# Fitting a nanobody to a mycobacterial DUF4352 protein

A phenylalanine, paired with an isoleucine on a loop, stood out at a binding site otherwise rich in acidic side chains. The site belonged to the target, a DUF4352 domain-containing protein from Mycobacteriaceae, and the binder was a 117-residue nanobody. All structures and binding outcomes here came from computation, and none was measured.

Target sequence: MRDGKFEFQVLGVERSATKPGIFSPDQAKGEFFIVKLRVTNIGDEARTFFASNQKLMIDGNKYEASNSLGDDSFMEEINPGLGIEAEAVFDIPPGAVPDELVCHDSAFSGGAHLAL

Starting nanobody: EVQLVESGGGLVQPGGSLRLSCVGSGRIISTSSMGWYRQAPGQEPEFLARIFRSGSTYYADSVKGRFTISRDLAKSTVYLQMDYLKPEDTAVYYCNAYLFGRFENAWGQGTQVTVSS

Predicted complex (target, then binder):
């Protein structure tokens, strides 16, 4: 699925009580839902992927990614024609079943909808 | 096991320079997003700089223009060049690797930098 200058592919999902933090793991308020992605730059210039631009949809509710700049290391610049594996993390109610991931190349793009 | 070892800290006068090194085991430097953080006593840890798997860099506003992150893949080392040091830069400096696929951070043990007359 494509949005802007990125192509997105879901590689898998995981659940965890914790995520990487500064010096020690951070605890979820509910549970962390981790979406593993391949992100490919299909544009002609280097472009930065931010995990924080990704949204998770559960029963009509929108969840923002818990990845943050500088705290849990989820920012990556991707050169044209190349891809990376990335992880988007969401703090969701325990046992909730996500419907789809909405992937963005920027905070203001329309989003690519990926069924989960 | 992933290992990160910082070195190069020490005492320096205001306006001086230091170069910190972080040696990583295996292929960690080329396969991870690498970063530098610092923590002064009684303060929250502060992000300083990151070098991505691509080799591109990102800096916190507080150090942009004074600090430079770089790497030497052949030596399995990430550097932090610190210029125009100020007393406010006094802290323990930590190297970080985000281990993609492991959902995990690796941290060094830290190196002390003290900027004082």
């Amino acid at each position: 699925m494509r949005d802007g200058k990125f192509e997105f592919q879901v590689l898998g999902v995981e659940r965890s009580a914790t995520k990487p933090g500064i010096f020690s793991p951070d605890q979820a308020k509910g549970e962390f839902f981790i979406v593993k992605l391949r992100v490919t730059n299909i544009g002609d210039e280097a472009r930065t992927f931010f995990a924080s631009n990704q949204k998770l949809m559960i029963d009509g509710n929108k969840y923002e990614a818990s990845n943050s700049l500088g705290d849990d290391s989820f920012m990556e610049e991707i050169n044209p024609g190349l891809g990376i594996e990335a992880e988007a993390v969401f703090d969701i109610p325990p046992g909730a079943v996500p419907d789809e991931l909405v992937c963005h190349d920027s905070a203001f793009s329309g989003g690519a909808h990926l069924a989960l | 096991e992933v290992q990160l070892v910082e070195s190069g800290g020490g005492l320096v006068q205001p306006g001086g320079s230091l170069r910190l090194s972080c040696v990583g085991s295996g292929r960690i430097i080329s396969t991870s997003s690498m970063g530098w953080y610092r923590q002064a006593p009684g303060q929250e840890p502060e992000f300083l700089a990151r070098i991505f798997r691509s080799g591109s860099t990102y800096y916190a506003d507080s150090v942009k223009g004074r600090f430079t992150i770089s790497r030497d893949l052949a030596k399995s080392t990430v550097y932090l060049q610190m210029d125009y040091l100020k007393p406010e830069d006094t802290a323990v400096y930590y190297c970080n690797a985000y281990l993609f696929g492991r959902f995990e951070n690796a941290w060094g043990q830290g190196t002390q930098v003290t900027v004082s007359s």

Residues are numbered sequentially along each chain, without an antibody numbering scheme. In the starting model, the target's Phe23 and Ile22 lay against the nanobody's framework. The binder's CDR2 loop met the target around Met75, Glu76 and Glu77, while CDR3 reached Pro20, Phe74 and Glu87. Every change was made to the binder, and each variant was built from and compared with the best design so far.

## 1. F52K+Y98S

F52K+Y98S brought a large predicted loss. Phe52 in CDR2 had rested against the target's Met75, and Tyr98 in CDR3 had touched the target's Pro20, Ser73 and Phe74 while hydrogen-bonding to Glu87. The variant could not be placed reliably on the target. Giving up aromatic surface in both loops was a plausible cause, although the two effects could not be separated.

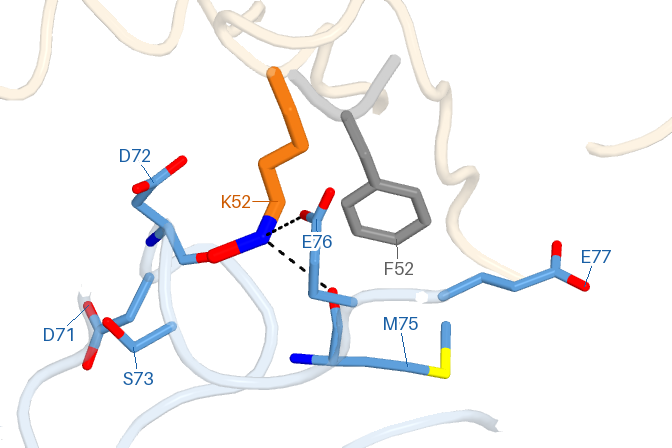
F52K is shown near the target's Asp72, Met75 and Glu76, with the old side chain gray, the new one orange and target residues blue. Each close-up shows one of several predicted models, with close polar atoms joined by dashes; only those that persist from model to model count as bonds in the text.

## 2. F52Y+T57L

F52Y+T57L gave a predicted gain, and both CDR2 changes were kept. Tyr52 lay against the target's Met75 just as phenylalanine had, and neither threonine nor leucine at position 57 made lasting contact with the target. The contacts therefore did not explain the gain, and neither change could claim it alone.

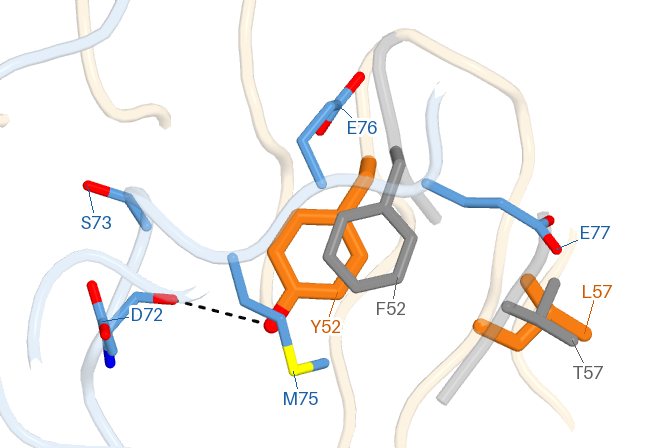
F52Y+T57L is shown with the target's Ser73, Met75, Glu76 and Glu77.

## 3. F103Y

With F103Y came a large predicted loss. Phe103 in CDR3 had nestled against the target's Lys19, Pro20, Ile34 and Val89, whereas the tyrosine variant had no dependable binding position. That patch was mostly nonpolar, so the added hydroxyl may have lacked room or a partner to replace the water it gave up.

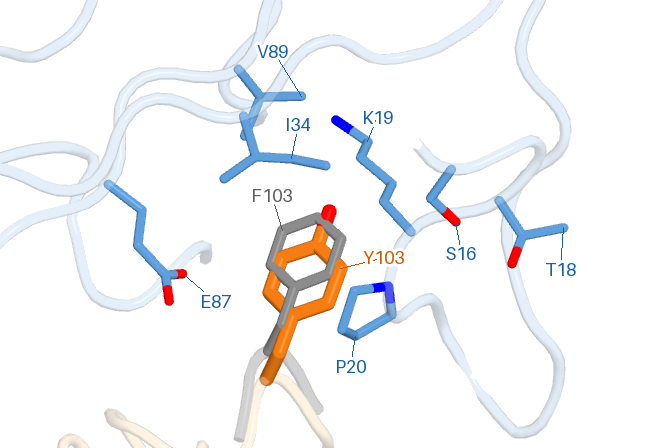
F103Y is shown beside the target's Lys19, Pro20, Ile34 and Val89.

## 4. S54Y

S54Y produced a predicted gain and was carried forward. Ser54 in CDR2 had touched the target's Glu77 and bonded through its own backbone to Glu76. Tyrosine kept that bond, lay against Glu76 and Ile84, and added a hydrogen bond to the backbone of Glu85. Its ring and polar tip appeared to suit this stretch of strand.

Nearby, the binder's Arg50 and Tyr52 gained hydrogen bonds to the target's Leu69 backbone. The binder's Arg53 lost its salt bridge to the target's Glu76 and came against Asp72.

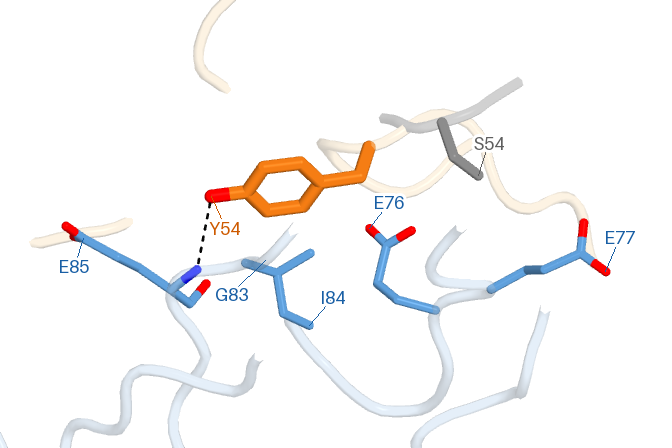
S54Y is shown with the target's Glu76, Glu77, Ile84 and Glu85.

## 5. Y54N

Y54N led to a large predicted loss. The model gave no convincing complex in place of the one in which Tyr54 had met the target's Glu76, Ile84 and Glu85. Asparagine can form hydrogen bonds, but it was probably too short to cover the same surface.

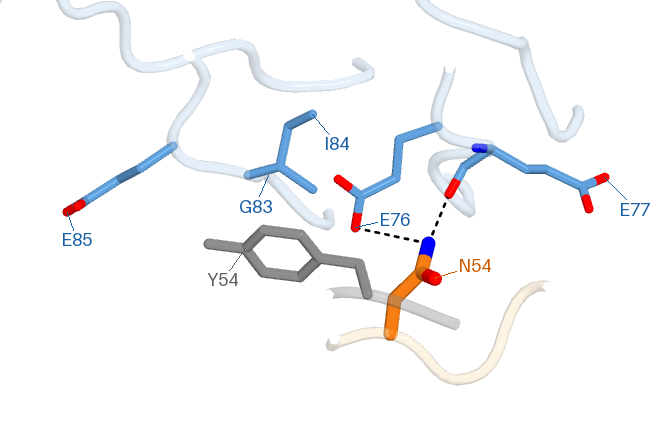
Y54N is shown near the target's Glu76, Ile84 and Glu85.

## 6. R50Q

The outcome of R50Q was a predicted gain, and Gln50 joined the best design so far. Arg50 in CDR2 had touched the target's Gly70 and bonded to the backbone of Leu69, while glutamine kept only the Gly70 contact. Elsewhere, the binder's Ser33 in CDR1 gained a hydrogen bond to the target's Asp72, and the binder's Tyr98 stopped packing against the target's Glu87, though it still bonded to it. A smaller, neutral side chain may have let the target loop settle more comfortably.

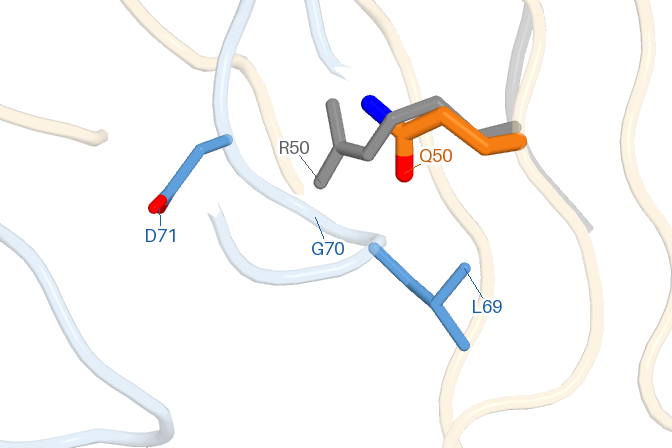
R50Q is shown beside the target's Leu69, Gly70 and Asp71.

## 7. Y52F+Y54S

Y52F+Y54S, which restored two starting residues, caused a large predicted loss. Phe52 still lay against the target's Phe74, Met75 and Glu76 but could not bond to the Leu69 backbone. Ser54 bonded to the target's Glu76 and Glu77 but gave up Ile84 and Glu85. The binder's Arg53 regained its salt bridge to the target's Glu76, while both it and Ser33 lost contacts with Asp72. The new polar contacts apparently did not make up for those surrendered.

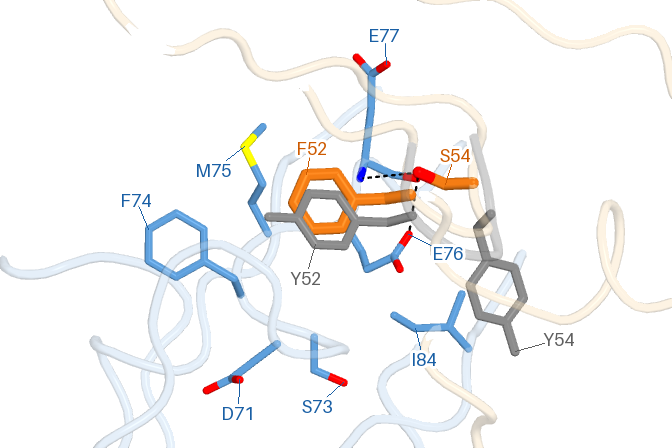
Y52F+Y54S is shown with the target's Phe74, Met75, Glu76, Glu77 and Ile84.

## 8. Y54N+Y98I

A large predicted loss followed Y54N+Y98I, and the variant's position on the target was uncertain. By now the binder's Tyr98 had been lying against the target's Pro20, Asp71 and Asp72 and bonding to Glu87, a bond that isoleucine's side chain cannot make. Because Y54N had already been costly alone, this variant revealed little about position 98.

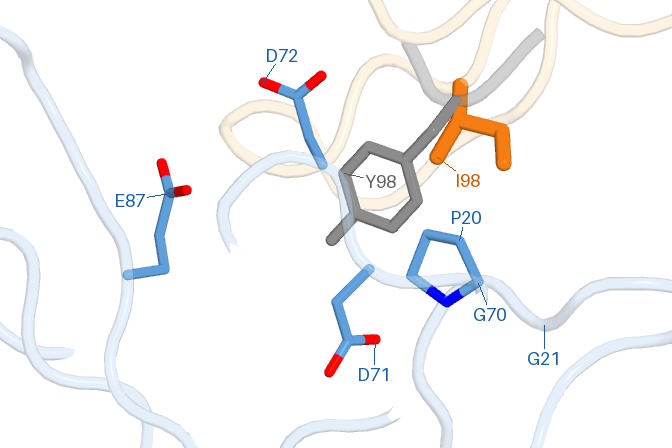
Y98I is shown near the target's Pro20, Asp71, Asp72 and Glu87.

## 9. Y98F

Y98F on its own resulted in a large predicted loss, with no trustworthy model of the complex. Phenylalanine retained the ring that had lain against the target's Pro20, Asp71 and Asp72 and lacked only the hydroxyl. This pointed to the hydrogen bond with the target's Glu87 as important, and suggested that a purely nonpolar ring sat poorly among these acids.

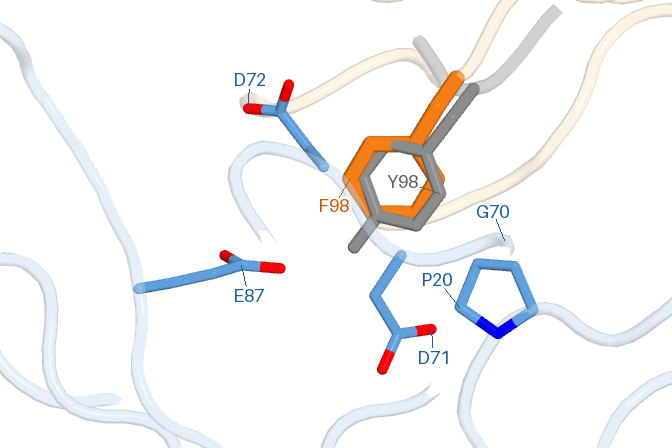
Y98F is shown with the target's Pro20, Asp71, Asp72 and Glu87.

## 10. G101R

For G101R, the predicted loss was large. Gly101 in CDR3 had only grazed the target's Glu87, and the arginine variant found no well-defined placement. So light a contact did not account for the result. Glycine permits backbone angles that other residues resist, and it may have been needed to shape the loop.

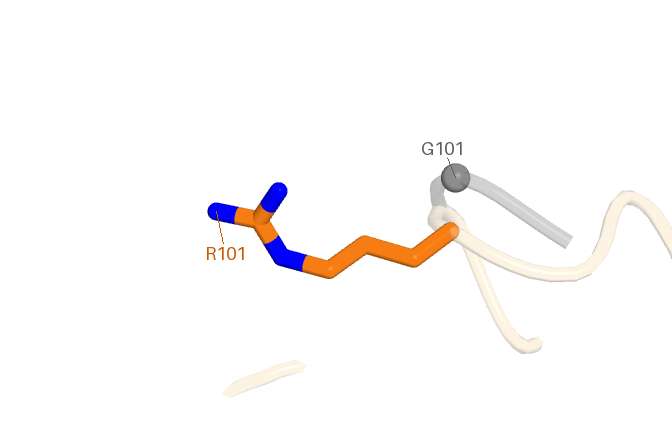
G101R is laid onto the earlier design's pose, with no target residue close enough to be drawn.

## 11. Y54N

Y54N, now tried alongside Gln50, again gave a large predicted loss. This time the complex could be modelled. Asn54 touched the target's Glu76 and bonded to the Glu77 backbone, but it no longer reached Ile84 or Glu85. The binder's Arg53, Asn54 and Ser56 all lacked the hydrogen bonds previously made to the target's Glu76, and its Tyr52 left Phe74. Tyrosine at position 54 thus seemed to help seat the whole of CDR2.

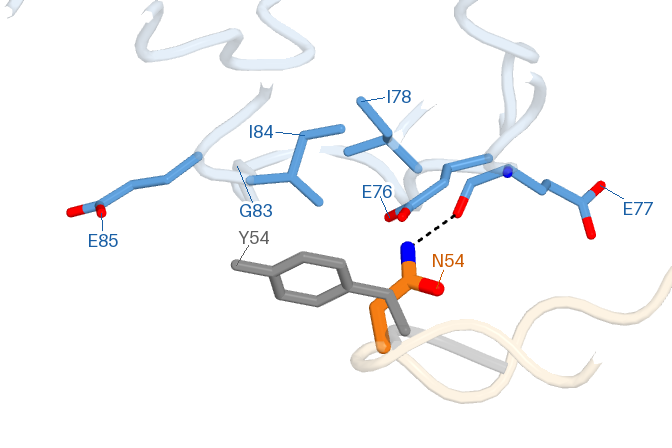
Y54N is shown beside the target's Glu76, Glu77, Ile84 and Glu85.

## 12. Q50R+Y52F

Q50R+Y52F registered a predicted loss. Arg50 recovered its bond to the target's Leu69 backbone, while Phe52 kept its packing but lost its own bond there. The binder's Ser33 let go of the target's Asp72, and the binder's Tyr58 parted from the target's Phe74. The result agreed with the earlier preference for Gln50, but it could not establish the separate worth of the Tyr52 hydroxyl.

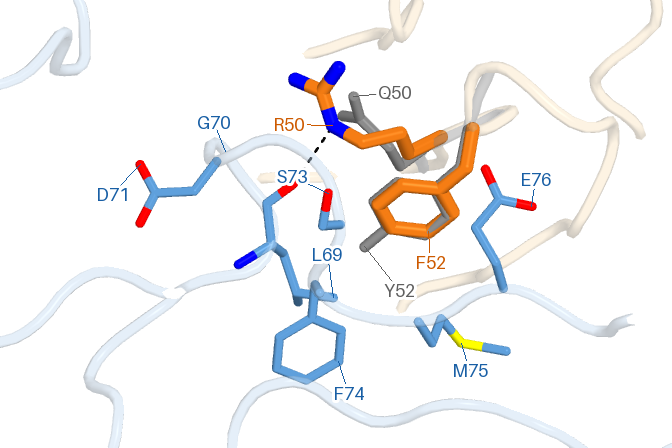
Q50R+Y52F is shown with the target's Leu69, Gly70, Phe74, Met75 and Glu76.

## 13. R53Y+F100Y

R53Y+F100Y met with a large predicted loss and yielded no reliable complex. Arg53 in CDR2 had formed a salt bridge with the target's Asp72 and hydrogen bonds with Glu76 and the Glu85 backbone. Phe100 in CDR3 had lain against the target's Asp72, Glu85 and Glu87. Removing a positive charge from such acidic surroundings may have hurt, but the added hydroxyl at position 100 could also have contributed.

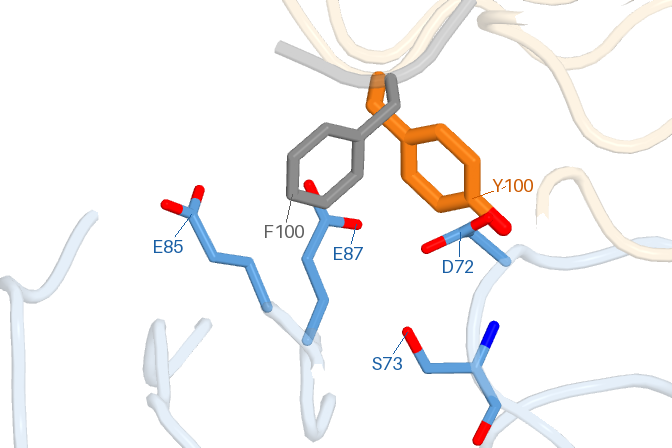
F100Y is laid onto the earlier design's pose near the target's Asp72, Glu85 and Glu87.

## 14. R53Y+F103I

Combining R53Y+F103I incurred a large predicted loss, and the binding position was again unresolved. The binder lost the charge that had paired with the target's Asp72, along with the ring that had covered the target's Ser16, Lys19, Pro20 and Ile34. Isoleucine is nonpolar too, but its smaller, branched shape may have fitted poorly. Either change could have been responsible.

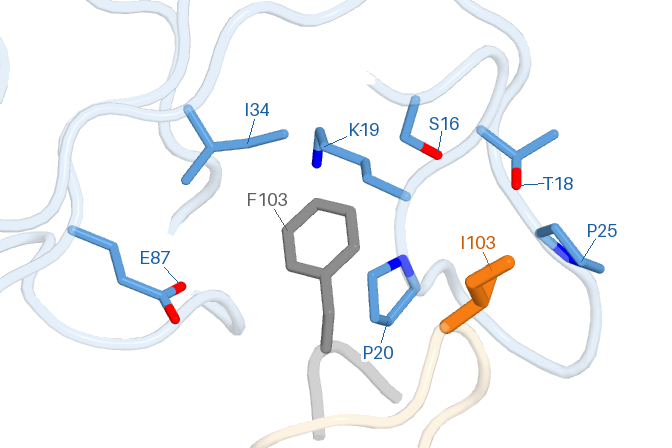
F103I is laid onto the earlier design's pose beside the target's Ser16, Lys19, Pro20 and Ile34.

## 15. Y54W+E104F

Y54W+E104F showed a large predicted loss. Trp54 reproduced tyrosine's contacts with the target's Glu76, Ile84 and Glu85, and position 104 in CDR3 merely brushed the target's Pro20 both before and after. The binder's Tyr58 lost touch with the target's Phe74, but the contacts otherwise left so large a loss unexplained.

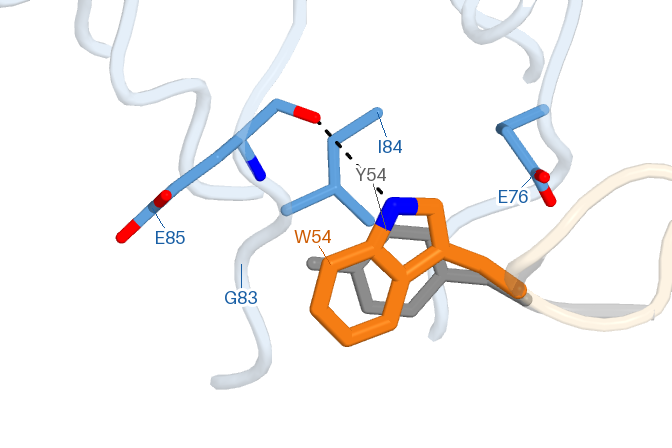
Y54W is shown with the target's Glu76, Gly83, Ile84 and Glu85.

## 16. Y52E+F103A

Y52E+F103A amounted to a large predicted loss, with no credible placement on the target. Glutamate replaced the ring that had rested on the target's Phe74, Met75 and Glu76, bringing negative charge to an acidic region. Alanine removed most of the side chain that had covered the target's Pro20 and Ile34. Repulsion and lost packing were both plausible causes.

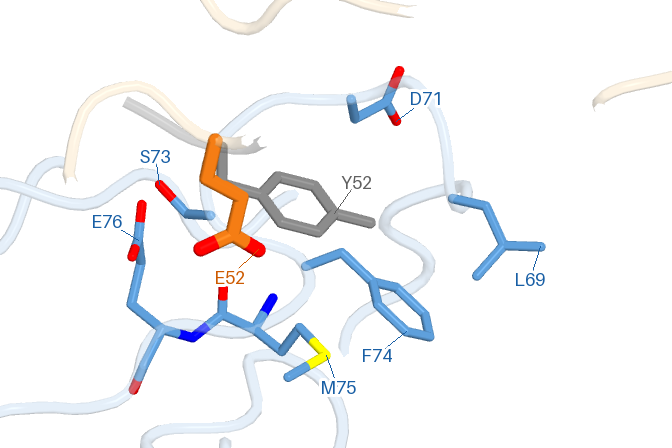
Y52E is laid onto the earlier design's pose near the target's Leu69, Phe74, Met75 and Glu76.

## What this target wanted from a binder

The best design overall was variant 6, which carried R50Q+F52Y+S54Y+T57L. It represented a large predicted gain over the starting nanobody, and its interface was modelled with confidence.

Final nanobody: EVQLVESGGGLVQPGGSLRLSCVGSGRIISTSSMGWYRQAPGQEPEFLAQIYRYGSLYYADSVKGRFTISRDLAKSTVYLQMDYLKPEDTAVYYCNAYLFGRFENAWGQGTQVTVSS

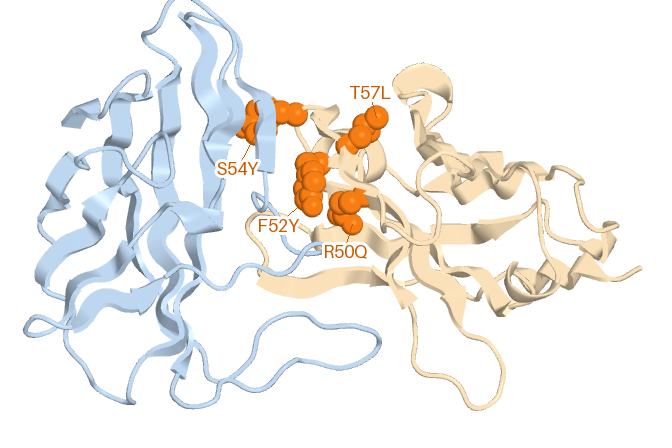
The whole final complex is shown with the target pale blue, the binder pale orange and the side chains that differ from the start as orange spheres.

In CDR2, the predictions favored tyrosine at position 54, long enough to span the target's Glu76 and Ile84 and bond to the Glu85 backbone. They preferred neutral glutamine to arginine at position 50, beside the target's Gly70. They were also consistent with keeping Tyr52 over the target's Phe74 and Met75, and positively charged Arg53 by the target's Asp72, although neither position was changed alone.

In CDR3, the predictions favored a ring with a hydroxyl at position 98, facing the target's Glu87, and a ring without one at position 103, against the target's Pro20 and Ile34. Glycine was preferred to arginine at position 101. The binder's framework residues Tyr37, Pro45, Tyr94 and Trp107 together covered the target's Ile22 and Phe23, but were never varied.

The predictions argued against short polar side chains at binder position 54, against exchanging phenylalanine and tyrosine at 98 or 103, and against adding arginine simply because the site was acidic.